The starting design is a 126-residue nanobody that sits against strands and neighbouring loops of its target, a reductase C-terminal domain-containing protein from a Gammaproteobacteria bacterium.

Target sequence: MPWFWSDQFDLKLVIVGVSHGYDTVILRGAPASRSFSACYLRGGELIAIDTVNAPKDQMAARKLIAAHVRPSPDKLADPAIPLKDTF

Starting design: QVQLVESGGGLVQAGDSLRLSCAASGRTDSRYSMGWFRQALGKEREFVAVIIPQIGRTYYTDSVKGRFTISRDNAKNTVYLQMNSLKPEDTAVYYCARARSKYIISVRDPEAYAYWGQGTQVTVSS

In silico complex, binder last:
């Protein structure tokens, strides 16, 4: 195996919601780190989140998607702001 | 400054395949998302596909999903659009674009892209 598998494939990916029909993707955190999320918006509404080693975002995601929240893109892009405080 | 140059367009028949290339030069940065848009005569420029390198994901407009594949060769600073099972409705000028932000990617909005190529014509006859 000529690649550095353990660093790049030691990620816990959890997909929450259905991203179909999104118009915007917001990256929370740097993917070069081992912890980040991709947030999917449609018309300003959060419809899905892919979490990578991000247990706080993972735990919050289902409730926020179900509540049809409309978070600020700038706050979403700041991983220091908890998801519940982005709307 | 980044310059984007598309190539590979042409006239083909329905059902054919075609591969578009977008060569980037200048101050390239592989962390920025790259996308393809198209504009048919008399219509607005529409999103086709994007590759988001920081998460290793690609996204497609519904009408091309399963037929088109976006990919990237970082060593050549080149993004590709492989177009299979072409239909007459795919006829358009195809534009390569680079996203304005590394972190906030409004994939369907042309104004979210800071650099554009001049376009390459794809014509699909029935």
């Amino acid at each position: 195996m000529p690649w550095f598998w353990s660093d790049q494939f030691d990620l816990k990916l959890v997909i929450v919601g259905v991203s179909h029909g999104y118009d915007t993707v917001i990256l929370r955190g740097a993917p070069a780190s081992r912890s980040f999320s991709a947030c999917y918006l449609r018309g300003g509404e959060l419809i899905a989140i892919d979490t990578v080693n991000a247990p706080k975002d993972q735990m919050a995601a289902r409730k926020l998607i179900a509540a049809h929240v409309r978070p600020s893109p700038d706050k979403l892009a700041d991983p220091a702001i908890p998801l519940k405080d982005t709307f | 400054q980044v310059q984007l140059v598309e190539s590979g367009g042409g006239l083909v028949q329905a059902g054919d395949s075609l591969r578009l290339s977008c060569a980037a030069s200048g101050r390239t940065d592989s962390r920025y998302s790259m996308g393809w848009f198209r504009q048919a005569l008399g219509k607005e420029r529409e999103f086709v596909a994007v590759i988001i390198p920081q998460i290793g994901r690609t996204y497609y407009t519904d009408s091309v999903k399963g037929r088109f594949t976006i990919s990237r060769d970082n060593a050549k600073n080149t993004v590709y659009l492989q177009m299979n099972s072409l239909k007459p409705e795919d006829t358009a000028v195809y534009y390569c674009a680079r996203a304005r932000s590394k972190y906030i990617i409004s994939v369907r909005d042309p104004e979210a892209y800071a650099y554009w190529g001049q376009g390459t014509q794809v014509t699909v006859s029935s």

All structures and binding effects here come from computation, not experiment. Numbering runs sequentially along each chain, without an antibody scheme.

The binder's CDR3 loop lies alongside a target strand, where Tyr103, Ile105 and Val107 make backbone hydrogen bonds with target Leu27, Val25 and Asp23, respectively. In CDR2, Ile52, Gln54 and Ile55 cover a hydrophobic patch of target Val25, Leu27, Pro31 and Phe36. Binder Arg57 forms a salt bridge with target Asp50, and binder Tyr59 hydrogen-bonds to target Tyr40.

## Design 1

Q: How would you describe the impact of Q54L+I55W on binding?

A: Strongly negative, by prediction. Binder Gln54 originally touches target Leu27 and Pro31, and Ile55 touches target Leu27 and Phe36. Both replacements are hydrophobic, yet no reliable binding arrangement emerges, and this pair alone cannot apportion blame.

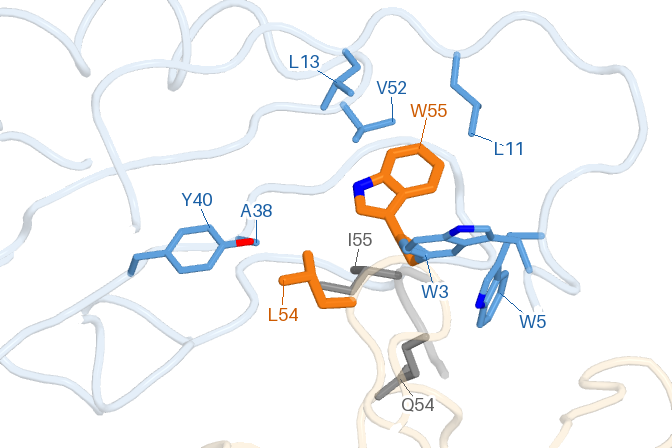
Q54L+I55W near target Trp3, Trp5, Leu11 and Tyr40, with old side chains gray, new ones orange and target residues blue. In every panel, a dashed line is a polar contact in that particular model; some don't hold up in repeat predictions, and the text doesn't count them.

## Design 2

Q: Tighter or looser binding after I55W alone?

A: Looser than the starting design, as modelled. A broad indole replaces the compact isoleucine against target Leu27 and Phe36. It may fit poorly in this setting, but the binder's placement is too uncertain to tell.

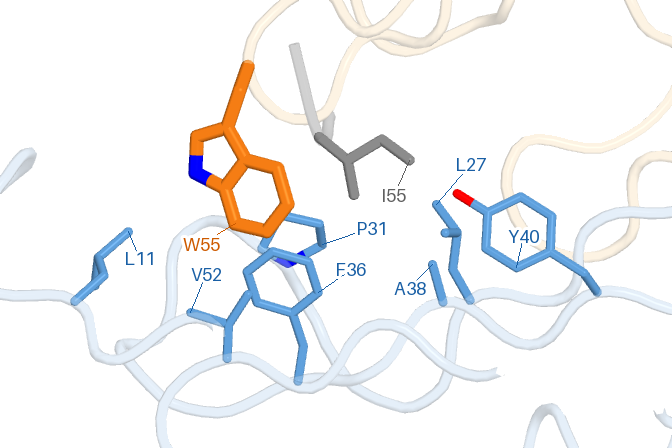
I55W laid onto the starting pose, near target Leu11, Leu27 and Phe36.

## Design 3

Q: Does S33D+V107H sacrifice binding strength?

A: Yes, much predicted strength is sacrificed. Binder Ser33 has no lasting target contact, whereas Val107 nestles against target Tyr22 and Asp23. The variant finds no convincing position, and either the added charge or the larger, more polar histidine could be responsible.

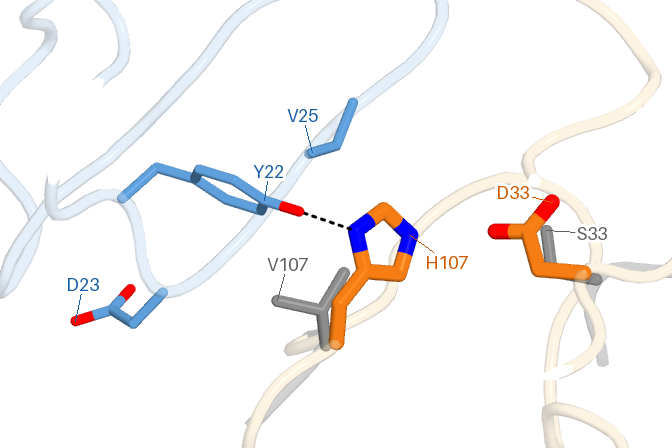
S33D+V107H, with target Tyr22, Asp23 and Val25.

## Design 4

Q: Is I52W+I105F enhancing, neutral or detrimental for interface affinity?

A: Severely detrimental, as computed. Binder Ile52 and Ile105 originally rest on target Val25 and Leu27, respectively. With aromatic replacements the complex is poorly defined, perhaps because the rings crowd the paired backbones.

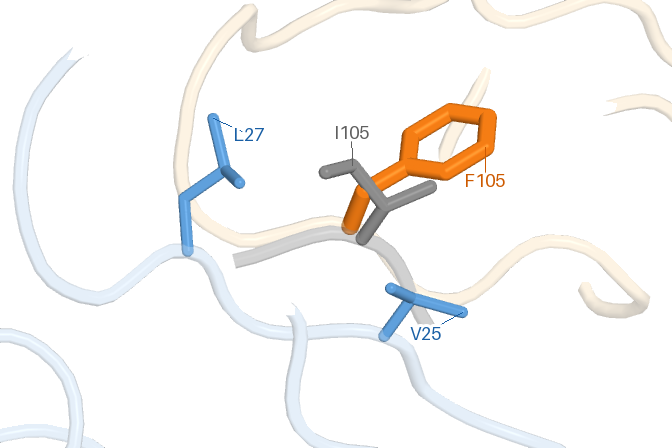
I105F, with target Val25 and Leu27.

## Design 5

Q: Does S106R+V107P weaken or strengthen the binder's grip?

A: It greatly strengthens the predicted grip, and both edits carry forward into the running best. Binder Ser106's hydrogen bond to target Thr24 gives way to Arg106 lying against that residue. Pro107 keeps valine's contact with target Tyr22 but loses the contact and backbone hydrogen bond with target Asp23. Binder Ile52 also leaves target Val25.

These contacts do not explain the gain. Proline restricts the backbone and may hold CDR3 in a suitable shape, but neither edit is tested alone.

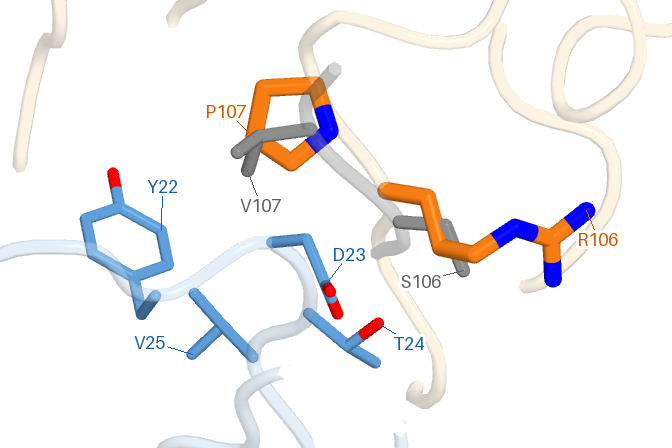
S106R+V107P, with target Tyr22, Asp23, Thr24 and Val25.

## Design 6

Q: What impact does I55W have on binding when added to S106R+V107P?

A: Positive, by prediction, and it joins the running best. Where Ile55 touches target Leu27 and Phe36, Trp55 spans target Leu11, Arg34 and Phe36. Binder Arg31 and Pro53 now reach target Pro31, and Ile52 meets target Leu27. In exchange, binder Arg57 loses a hydrogen bond to target Tyr40, and Tyr59 leaves target Tyr22.

The indole plausibly covers more of this largely hydrophobic surface. Since the same edit hurts in design 2, its benefit appears to depend on the altered CDR3.

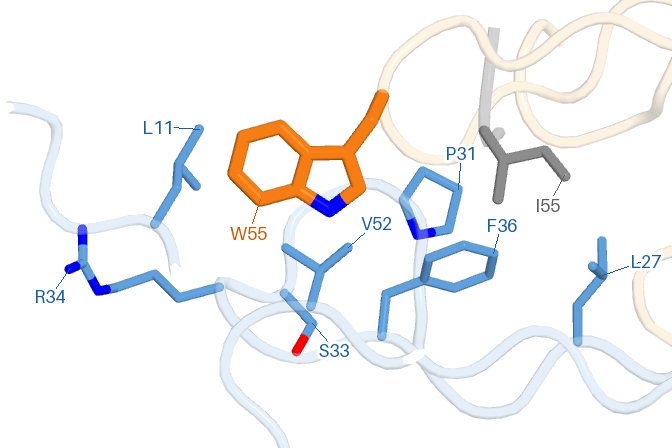
I55W, with target Leu11, Leu27, Arg34 and Phe36.

## Design 7

Q: Tighter or looser after W55L+R108L?

A: Far looser, as modelled, with no dependable placement. The binder gives up both the indole against target Leu11, Arg34 and Phe36 and the arginine that hydrogen-bonds to target Tyr22's backbone. Leucine may be too small to span that patch, though the pair leaves this unproven.

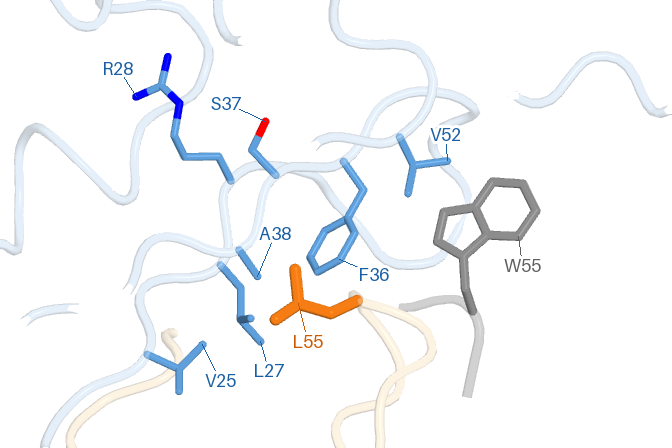
W55L laid onto the running best's pose, near target Leu27, Phe36 and Ala38.

## Design 8

Q: Does P53L+R108S cost binding strength?

A: Yes, predicted strength falls. Binder Pro53 touches target Pro31 and Arg108 bonds to target Tyr22's backbone, while neither replacement keeps a steady contact. The binder shifts, bringing Trp55 against target Leu27, Pro31 and Ser37. That apparently cannot offset the losses, which include binder Arg31's contact with target Pro31 and Gln54's with target Leu27 and Gly29.

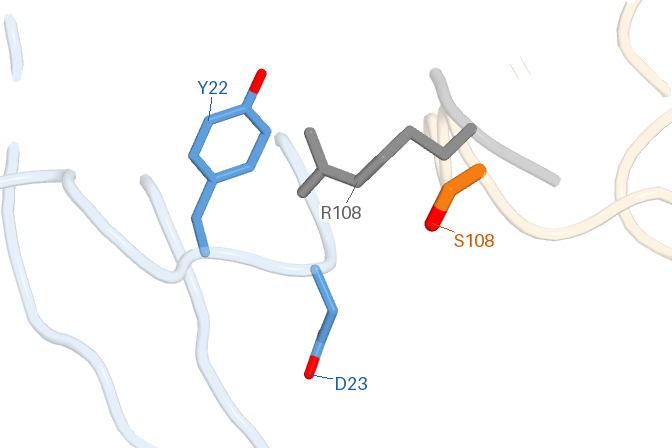
R108S, with target Tyr22 and Asp23.

## Design 9

Q: How would you classify P107N for affinity: enhancing, neutral or detrimental?

A: Highly detrimental, as computed. In the running best, Pro107 rests against target Tyr22 and Val25. Asparagine is polar and more flexible, so it may forfeit both nonpolar contact and loop restraint. No trustworthy complex results.

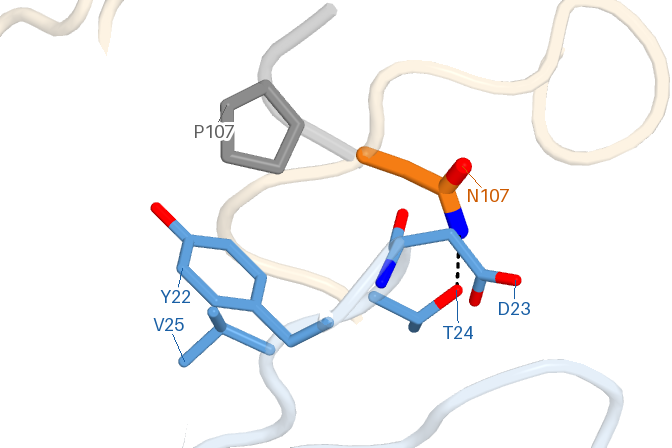
P107N, with target Tyr22, Asp23, Thr24 and Val25.

## Design 10

Q: Would you say I105N weakens or strengthens the grip?

A: It sharply weakens the expected grip. Binder Ile105 pairs its backbone with target Val25 and lays its side chain on target Leu27. Asparagine could in principle keep the backbone bond, yet the placement becomes uncertain, suggesting that the hydrophobic side chain matters too.

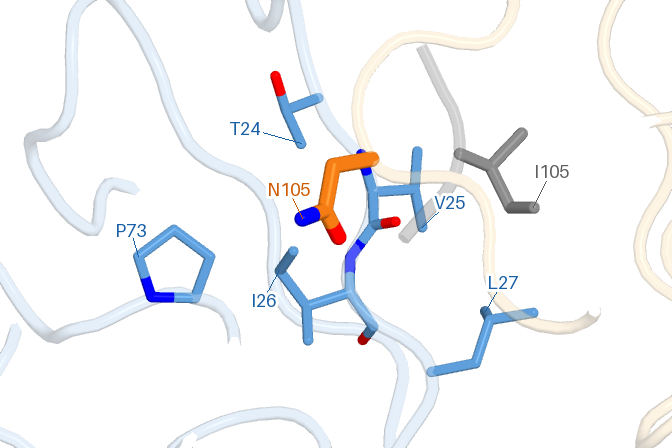
I105N laid onto the running best's pose, near target Val25, Ile26 and Leu27.

## Design 11

Q: How would you describe the effect of I52Y+Y59F on binding?

A: Very negative, by prediction, with no settled arrangement. Binder Ile52 lies against target Leu27 and Phe36, where tyrosine may be too bulky. Phe59 lacks the hydroxyl that Tyr59 can offer target Tyr40. Either change could account for the loss.

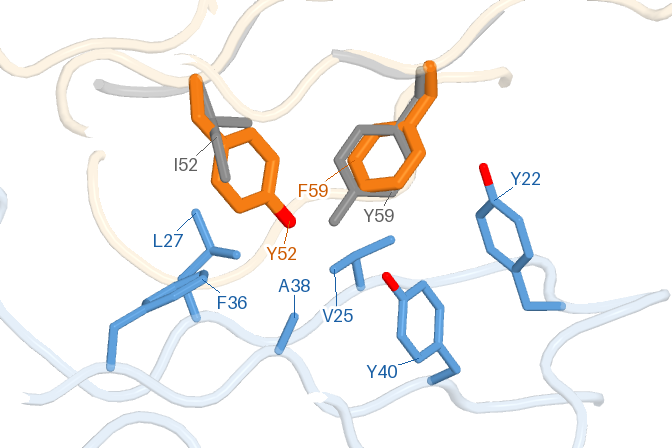
I52Y+Y59F laid onto the running best's pose, near target Leu27, Phe36 and Tyr40.

## Design 12

Q: Is binding tighter or looser with I52M+P53W?

A: Looser, as modelled. Binder Met52 keeps target Leu27 but trades Phe36 for Val25, while Trp53 touches target Pro31 as proline does. Binder Arg31 and Gln54 lose that same Pro31, and Trp55 loses target Arg34. Gains elsewhere, including binder Arg57's hydrogen bond to target Tyr40, seem insufficient to make up for a disturbed CDR2 fit.

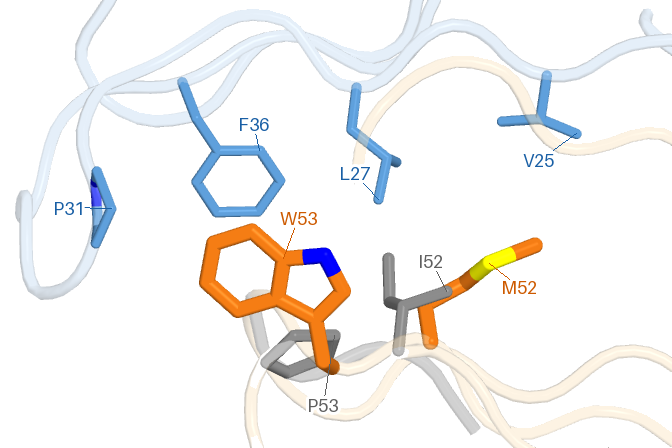
I52M+P53W, with target Val25, Leu27, Pro31 and Phe36.

## Design 13

Q: Does I52K+Y59R sacrifice binding strength?

A: Yes, predicted strength drops steeply, and the binder cannot be reliably placed. Lysine brings charge to a position facing hydrophobic target Leu27 and Phe36, while arginine removes the aromatic partner of target Tyr40. Both are plausible costs.

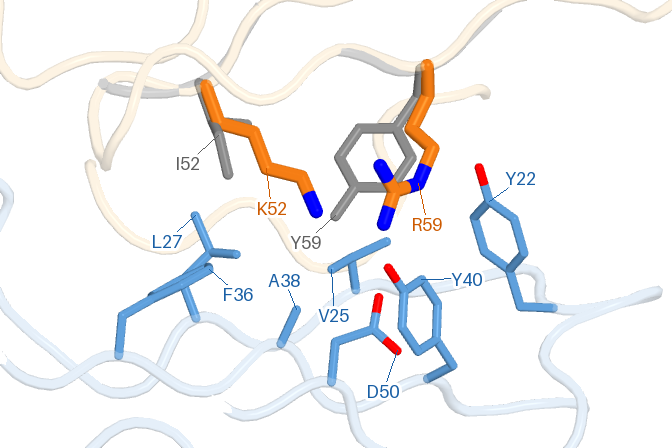
I52K+Y59R laid onto the running best's pose, near target Leu27, Phe36 and Tyr40.

## Design 14

Q: Is P53L alone enhancing, neutral or detrimental?

A: Detrimental to computed affinity. Binder Leu53 loses proline's contact with target Pro31. As in design 8, binder Arg31 also leaves Pro31, and Gln54 loses target Leu27 and its hydrogen bond to target Gly29's backbone. Although binder Arg57 gains a bond to target Tyr40, the repeated losses suggest that proline shapes the loop for its neighbours.

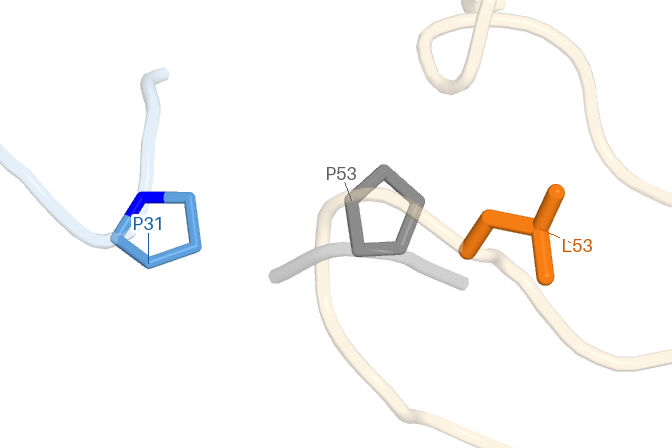
P53L, with target Pro31.

## Design 15

Q: Can you tell whether I52F+R57L weakens or strengthens the grip?

A: It greatly weakens the predicted grip. Binder Phe52 touches target Val25 and Leu27 instead of Leu27 and Phe36. Binder Leu57 retains arginine's contact with target Phe36 but cannot form the salt bridge to target Asp50. That loss is a likely contributor, though the ring at 52 may share the blame.

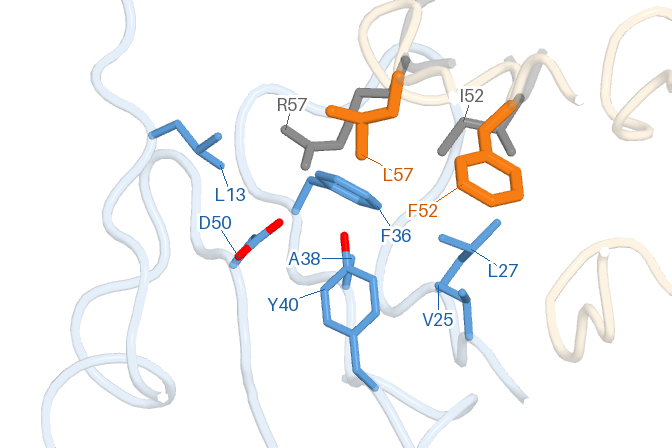
I52F+R57L, with target Val25, Leu27, Phe36 and Asp50.

## Design 16

Q: What is the impact of R57D on binding?

A: Strongly negative, by prediction. Binder Asp57 keeps neither the salt bridge to target Asp50 nor the contact with target Phe36, and the like charges probably repel. Binder Pro53, Gln54 and Trp55 also lose their holds on target Pro31, Gly29 and Arg34, respectively.

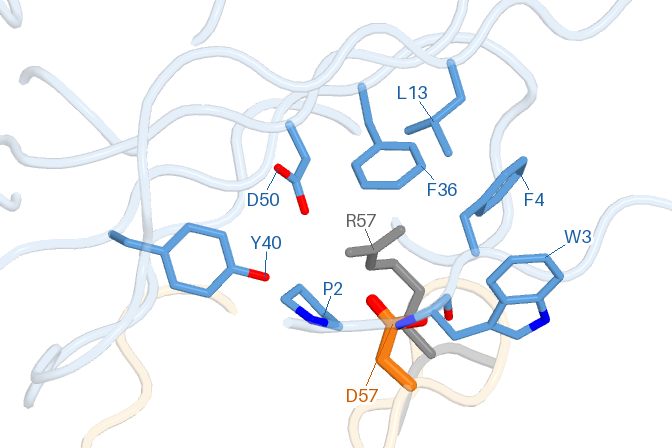
R57D, with target Phe36, Tyr40 and Asp50.

## Design 17

Q: Tighter or looser binding after R108G?

A: Neither, really: modelled binding is about the same, and the running best keeps Arg108. Glycine drops the hydrogen bond to target Tyr22's backbone and makes no lasting contact of its own, suggesting that this bond contributes little.

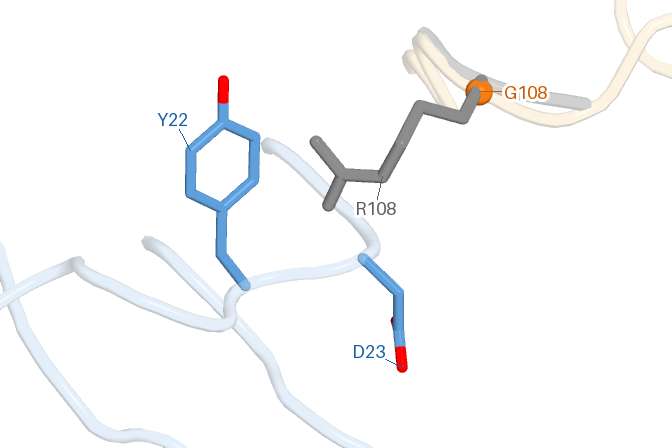
R108G, with target Tyr22 and Asp23.

## What this target wants

The overall best is design 6, carrying I55W+S106R+V107P. It is predicted to bind far better than the starting design, with a confidently modelled interface.

Final sequence: QVQLVESGGGLVQAGDSLRLSCAASGRTDSRYSMGWFRQALGKEREFVAVIIPQWGRTYYTDSVKGRFTISRDNAKNTVYLQMNSLKPEDTAVYYCARARSKYIIRPRDPEAYAYWGQGTQVTVSS

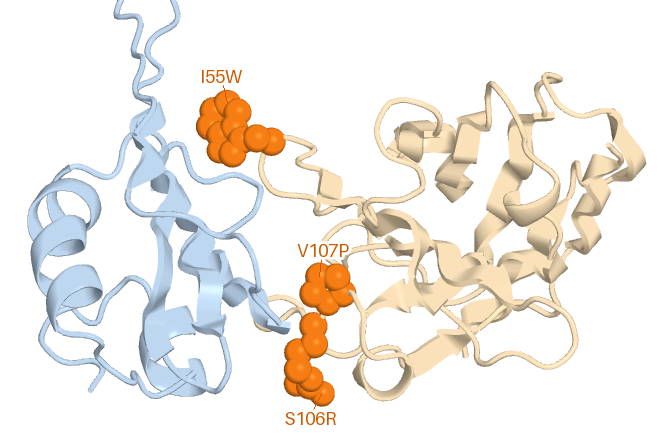
The whole final complex, with the target pale blue, the binder pale orange and the I55W+S106R+V107P side chains as orange spheres.

The predictions favor a CDR3 whose Tyr103 and Ile105 pair backbones with the target strand, with a hydrophobic side chain at 105 and the Arg106 and Pro107 combination beside it. Binder Ile104 also contacts target Ile26 and Pro73, though it is never varied, and the side chain at 108 appears dispensable.

In CDR2, they favor compact, aliphatic Ile52 over target Leu27 and Phe36, Pro53 against target Pro31, and positively charged Arg57 opposite target Asp50. Broad, aromatic Trp55 helps once the CDR3 edits are present. Binder Tyr59 suits target Tyr40, although the evidence at 52 and 59 comes only from paired edits.

They disfavor asparagine at binder positions 105 and 107, negative charge at 57, leucine at 53 and, more tentatively, aromatic bulk or charge at 52.